# Editing a minibinder against a ribosomal protein acetyltransferase

The binder covers a surface of ribosomal-protein-S18p-alanine acetyltransferase from Hyphomicrobiales that comprises an N-terminal loop, a patch of β-sheet flanked by arginines, and a neighboring helical face. Structures and binding changes alike come from a model's predictions, and none has been measured.

Target sequence: MIFDRLWRPPSDAHVIPLRPDHARAMAALHAEAFARPWSAADLEAMTIDPMIVGDGLFLGRDRQPSGFALSRAVLDEAEILTVVIARRHHGKGFGKTLLAAHLGRVMARGVTDIFLEVEEGNRPAIALYEAFDFLHTGRRESYYVKTDGRRVAAQLMRRSSS

Starting binder, 80 residues: MSKKLSSEELIDFLIELKEIVEERLAELGDSPVNIAADSEEEPFQVVFVDAKTGKISVLSVKGKSLEEIAEEIIETKKKN

In silico complex, binder last:
């Protein structure tokens, strides 16, 4: 039961596959969200990698994404590598819109098991994954190192669709 | 001869499709759906998610008008 409350997908938000020419915008979005951002070159390579499912969230007729998701899918399993929404667009249901579409594409490839690692204190991301029936499956202590030197654990989460 | 749509063309398609689907669902008093494109290559597909149930569905657009795709989304949703 992942939608106890009415979720109204914003009609102005569109999810389509990522392309190499989105990589610079993806890098900017990733750098906004993470202390150790991925380079545009690495993100570009991921957009053409056949094992990677990549989806961008676009507002209106924007040519560059305001959010994106990447997963690595191999056989019947996938790992969510990242989900990012531009900070100015948080709290508007865009994370749900993006993740719903992304999971649909991942599952359309025959994936039945999806897993991820998320920083333990990242309550918005954890809540988003819980809304899509990801369950807590473990914890890795001292996994992330923050910029202030503090270490935080990772939560391991998994969703199975059979 | 290319069947590949640009990102801009996919967005235009989604805008038009959503307009029809949202209007028809509202007339029926039904819950909304989240609609996305599956691939910009052949065969092009649509993925939609029932916002109330979370059920994910995939359908092909090959050889279908926009109105036919919208009807298929609504009919598939009824079966869910």
């Amino acid at each position: 039961m992942i939608f106890d409350r009415l979720w109204r997908p914003p009609s102005d938000a569109h999810v389509i596959p990522l392309r190499p020419d989105h990589a610079r915008a993806m890098a900017a979005l990733h750098a906004e969200a993470f202390a150790r951002p991925w380079s545009a070159a690495d993100l570009e390579a991921m957009t053409i990698d056949p094992m990677i499912v990549g989806d961008g969230l676009f507002l209106g007729r924007d040519r560059q994404p305001s959010g994106f998701a990447l997963s690595r899918a191999v056989l019947d399993e996938a790992e969510i590598l990242t989900v990012v929404i531009a900070r100015r667009h948080h709290g508007k249901g865009f994370g749900k819109t993006l993740l719903a579409a992304h999971l649909g594409r991942v599952m359309a490839r025959g994936v039945t098991d999806i897993f991820l690692e998320v920083e333990e204190g990242n309550r918005p991301a954890i809540a988003l994954y819980e809304a899509f029936d990801f369950l807590h499956t473990g914890r890795r202590e001292s996994y992330y190192v923050k910029t202030d030197g503090r270490r935080v654990a990772a939560q391991l989460m998994r969703r199975s669709s059979s | 001869m290319s069947k590949k749509l640009s990102s801009e063309e996919l967005i235009d398609f989604l805008i038009e499709l959503k307009e029809i689907v949202e209007e028809r669902l509202a007339e029926l008093g039904d819950s909304p759906v989240n609609i996305a494109a599956d691939s910009e290559e052949e065969p092009f597909q649509v993925v939609f998610v029932d916002a109330k149930t979370g059920k994910i569905s995939v359908l092909s657009v090959k050889g279908k008008s926009l109105e036919e795709i919208a009807e298929e989304i609504i009919e598939t949703k009824k079966k869910n």

The binder's first helix lies across target H14, I16 and F58. Its three strands and their loops cover target W7 and P9 and the helical stretch from T97 to A108. Each candidate is built on and compared with the reference, the best design so far.

## The sheet and helix near the target's N-terminus

Candidate 1 combines N34D and G54L, and is predicted to boost binding. Binder G54 only grazes target F3, whereas leucine packs against target W7, A131 and F132. Binder residue 34 stays against target W7 and P9, exchanging packing and a backbone hydrogen bond at target T97 for a hydrogen bond to its side chain. Covering the aromatic patch with leucine is a plausible source of the gain, although the edits are not tested separately. Both enter the reference.

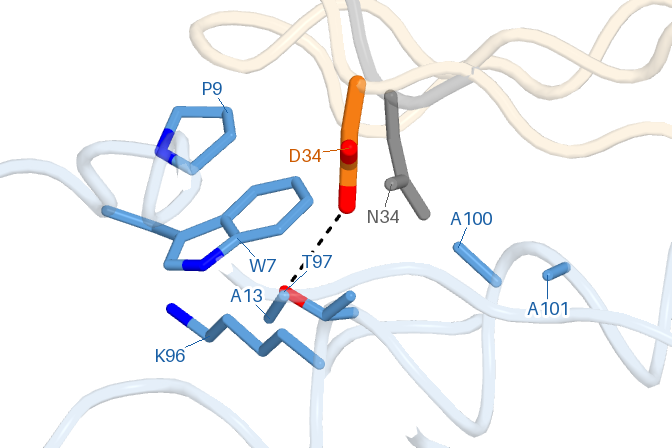
N34D near target W7, P9 and T97, with the old side chain gray, the new one orange and target residues blue. Dashes in these pictures mark polar contacts in a single prediction; the text counts only contacts that most of the models share.

Candidate 2, L10I, is computed to be unfavorable. Both side chains rest on target I16, so the contacts offer little explanation. Isoleucine branches next to the backbone and may suit the binder's helix less well. The reference keeps leucine.

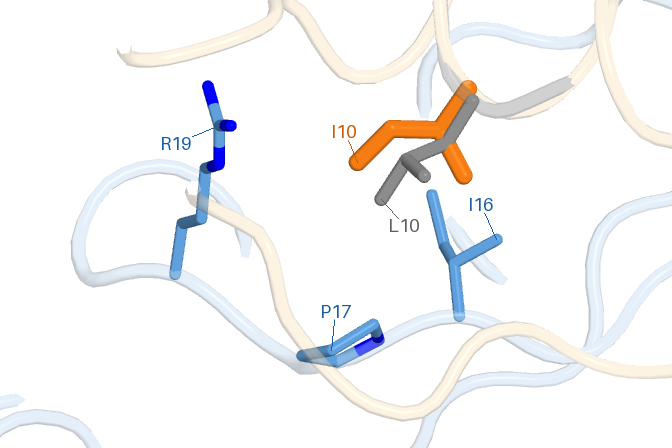
L10I beside target I16, P17 and R19.

Candidate 3, D34A, is predicted to be harmless, with binding about unchanged. Alanine retains the packing against target W7 and P9 but cannot hydrogen-bond to T97. That bond therefore seems dispensable, which fits the idea that leucine contributes much of candidate 1's gain. Binder D34 stays.

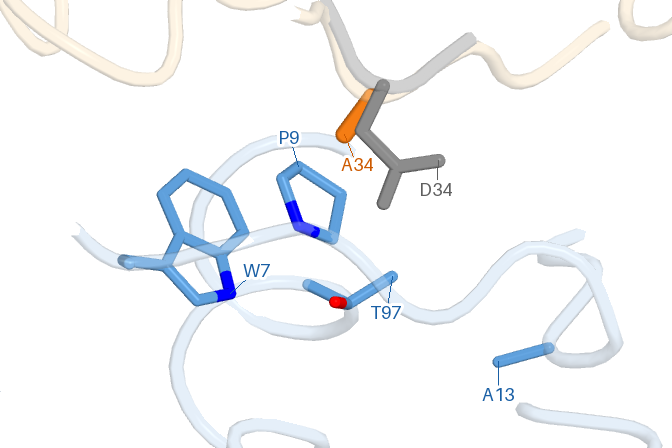
D34A with target W7, P9, A13 and T97.

Candidate 4 carries I11Y, A37I, S39Q and L54W, and the modelled interaction gets much weaker. In the reference, binder I11 sits against target H14, I16 and F58, and binder L54 covers the aromatic patch, while binder A37 and S39 make only glancing contact. The edited binder cannot be placed reliably, so its contacts are unknown. Larger rings may crowd the two occupied sites, but no single edit can be blamed. None is kept.

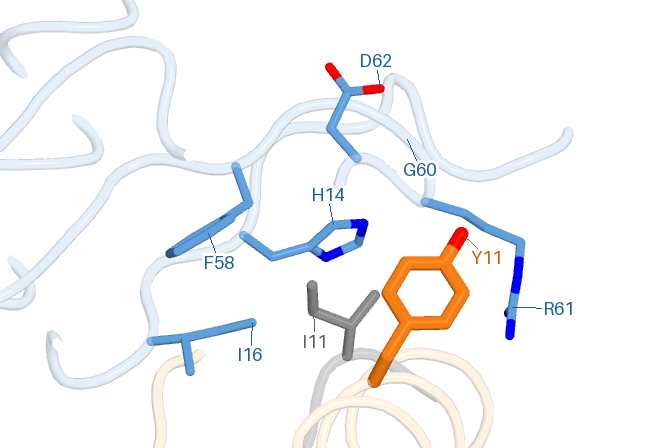
I11Y near target H14, I16 and F58.

Candidate 5 pairs S6Y with A51W and is predicted to diminish binding sharply. Binder residue 6 goes from brushing target R19 to having no stable partner. Tryptophan at binder position 51 keeps alanine's contacts with target W7 and P9 and adds R8, P10, K96 and T97. Meanwhile, the binder's helix loses packing against target H14, F58 and R61, suggesting that bulk in the loop shifts the whole binder. Both edits are dropped.

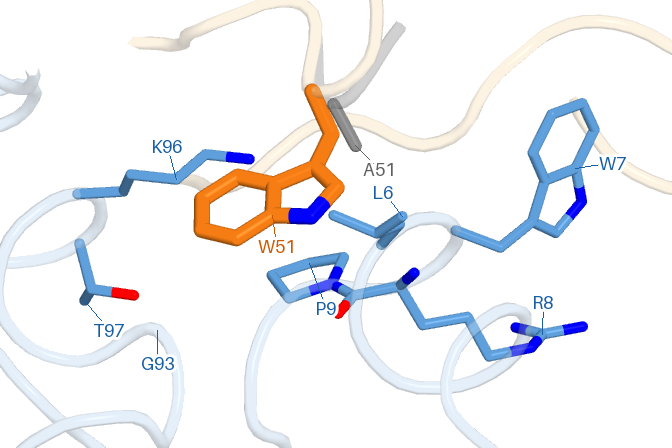
A51W among target W7, R8, P9, K96 and T97.

With candidate 6, I11R, the modelled interaction weakens. Arginine still touches target H14 and I16 and hydrogen-bonds to the backbone of target G60 and R61, but it leaves F58. Nearby binder I15 and K18 also lose packing. The new polar bonds apparently cannot replace a compact hydrophobic fit, and isoleucine remains.

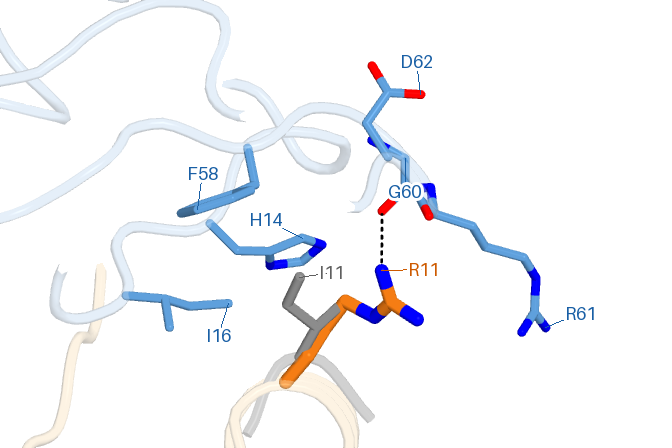
I11R with target H14, I16, F58, G60 and R61.

## The helical face and the charged rim

Candidate 7, S7N with I56Y, is computed to be strongly unfavorable. Asparagine turns serine's faint contact with target H22 into a hydrogen bond. Binder I56 nestles among target A100, L103, M107 and F132, but tyrosine lies over G104, M107 and A108 and bonds to the M107 backbone. The ring may be too large for isoleucine's hollow, though the accompanying edit leaves this uncertain. The reference is unchanged.

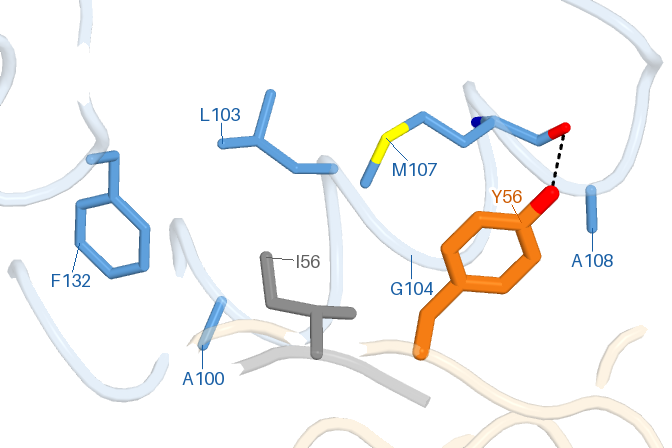
I56Y with target A100, L103, G104, M107, A108 and F132.

Candidate 8 brings together S7D, L10Q, D38N and V47I, a set predicted to be helpful. Where serine hardly reaches the target, binder D7 packs against target I16, forms a salt bridge with R19 and hydrogen-bonds to H22. Binder Q10 preserves leucine's contact with target I16, and binder N38 replaces a salt bridge to target R105 with a hydrogen bond. Binder I47, one carbon larger than valine, reaches target R105 as well as G104. Charge pairing and fuller packing may both contribute, and all four edits are carried forward.

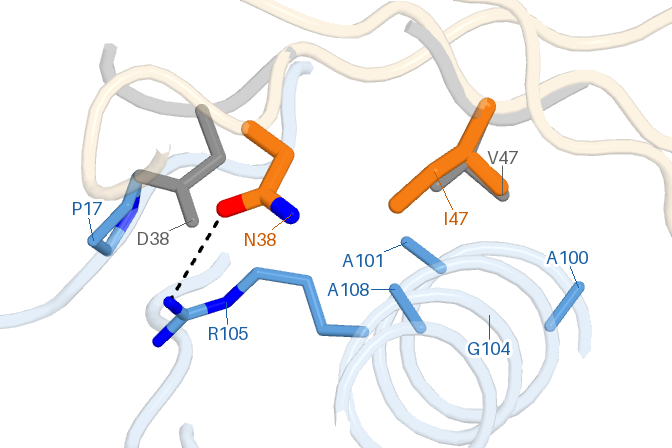
V47I and D38N near target P17, G104 and R105.

In candidate 9, Q10K and I47T are predicted to be very harmful. Lysine touches target I16 as glutamine does, but brings positive charge toward an arginine-rich rim. Threonine keeps the contact with target G104 and loses the one with R105. Either repulsion or a smaller, more polar side chain against the target's helix could be responsible. Neither edit is retained.

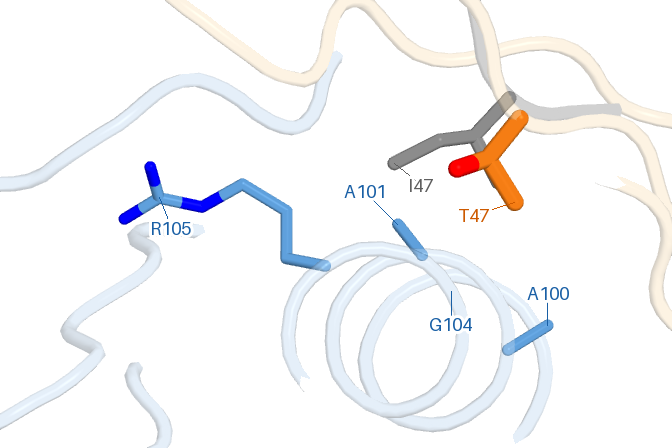
I47T facing target A100, A101, G104 and R105.

Candidate 10, D7T, is predicted to diminish binding. Threonine touches target F58 but gives up aspartate's packing against I16, salt bridge to R19 and hydrogen bond to H22. This isolated edit supports a role for the carboxylate at the basic rim, and binder D7 stays.

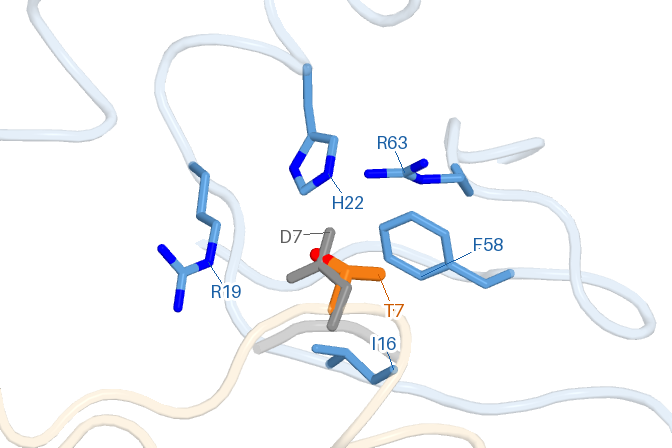
D7T beside target I16, R19, H22 and F58.

Candidate 11 makes the edit Q45N, and the modelled interaction gets weaker. Binder Q45 only skims target A108, and the shorter asparagine has no lasting contact. So small a difference does not clearly explain the result. Glutamine is retained.

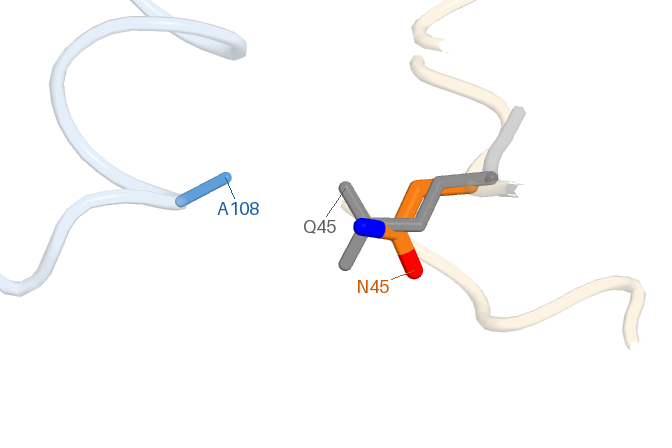
Q45N next to target A108.

## The binder's first strand and its surroundings

Candidate 12, D12E plus D34V, is computed to be unfavorable. Either acid at binder position 12 forms a salt bridge with target R61. Valine keeps the contacts with target W7 and P9 and packs against T97, but binder V49 loses target W7 and binder I56 loses target A100. The branched side chain may disturb the seating of the sheet, although the longer acid could also matter. Both edits are set aside.

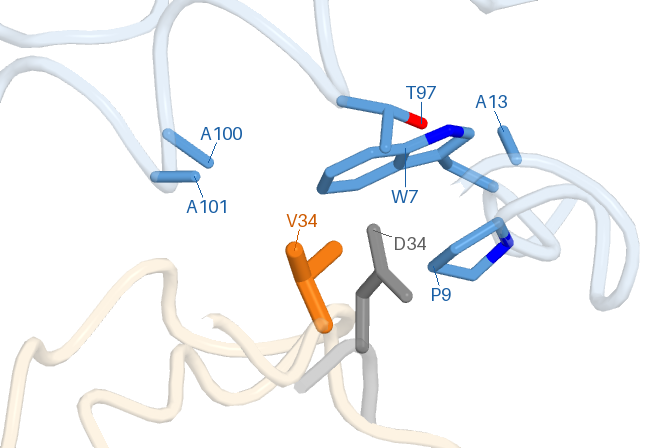
D34V near target W7, P9 and T97.

For candidate 13, A37I, the modelled interaction gets stronger. Alanine makes only marginal contact with target V15 and P17, while isoleucine packs against target I16. Added hydrophobic contact from a residue well suited to strands is a likely explanation. The edit also appears in candidate 4, whose loss therefore probably stems from the other edits or their combination. A37I joins the reference.

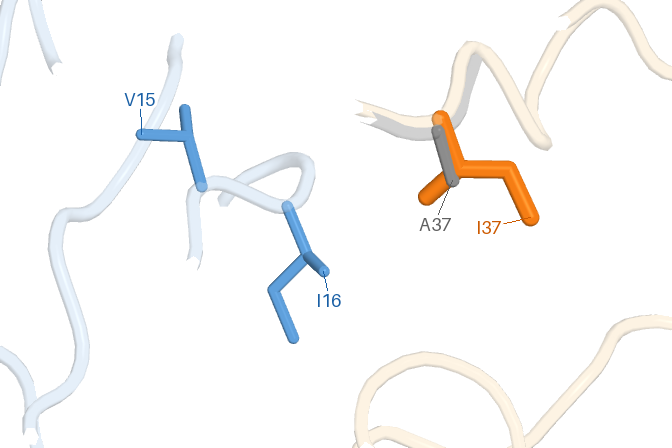
A37I beside target V15 and I16.

Candidate 14 combines D7S and D34G and is predicted to be harmful. Serine loses the salt bridge to target R19 and the hydrogen bond to H22, echoing candidate 10. Glycine loses target W7 and T97 and scarcely reaches P9, giving up packing that even alanine preserves. Either loss could account for the result, so the reference keeps both aspartates.

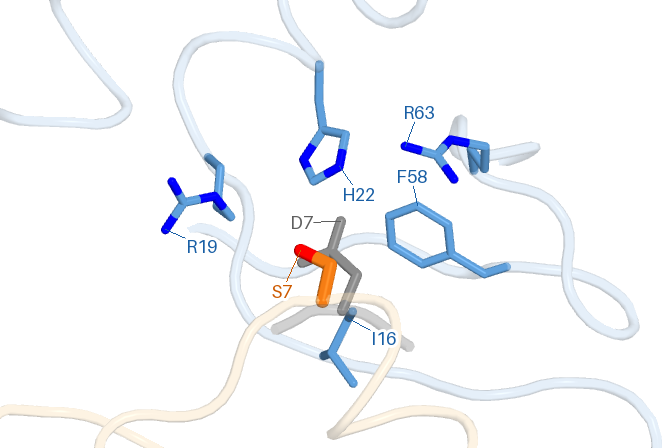
D7S with target I16, R19 and H22.

Candidate 15, D12W with V49M, is computed to be highly unfavorable. Tryptophan lies against target R61 but cannot form aspartate's salt bridge. Methionine keeps valine's contacts with target W7 and A100 and extends to K96 and F132. Elsewhere, binder I11, K18 and I37 lose packing against target F58, H14 and I16, respectively. The missing charge, the added bulk or both may unseat the binder, and neither edit is kept.

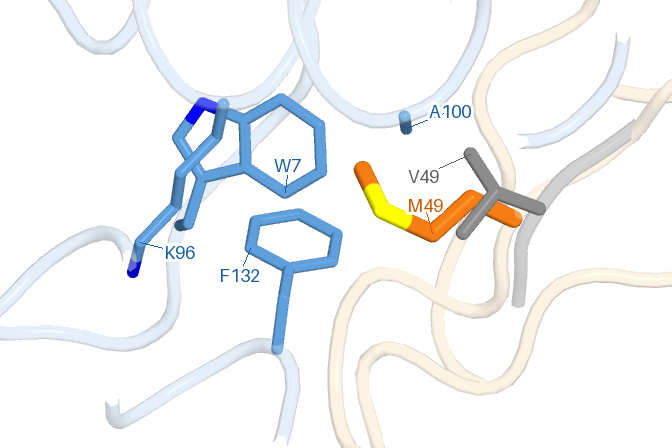
V49M among target W7, K96, A100 and F132.

## The whole interface

The best design is candidate 13, which carries S7D, L10Q, N34D, A37I, D38N, V47I and G54L. Its modelled interaction is much stronger than that of the starting binder, and its interface is predicted with confidence.

Final sequence: MSKKLSDEEQIDFLIELKEIVEERLAELGDSPVDIAINSEEEPFQVIFVDAKTLKISVLSVKGKSLEEIAEEIIETKKKN

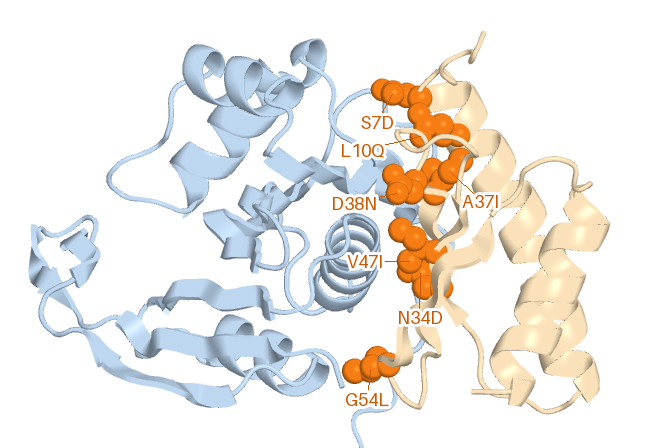
The final complex, with the target pale blue, the binder pale orange and side chains that differ from the start as orange spheres.

The predictions favor a binder that meets this target's nonpolar patches with medium-sized aliphatic side chains. Binder I11 covers target H14, I16 and F58, with binder I37 also on target I16. Binder I47, V49 and I56 line the target's helical face, and binder L54 lies between target W7 and F132.

At the rim, the predictions favor aspartate at binder position 7, facing target R19 and H22. The best design also pairs binder D12 with target R61, binder K18 with target H14, and binder N38 and E40 with target R105, though their separate contributions are untested. Binder position 34 accepts aspartate or alanine, and position 45 prefers glutamine to asparagine.

The predictions disfavor threonine at binder position 7, isoleucine at 10 and arginine at 11. Combined edits also suggest avoiding a small polar residue at binder position 47 and large aromatics at 11, 12, 51, 54 or 56. A larger side chain appears most useful where it reaches uncovered surface while leaving the main packing of the helix and sheet in place.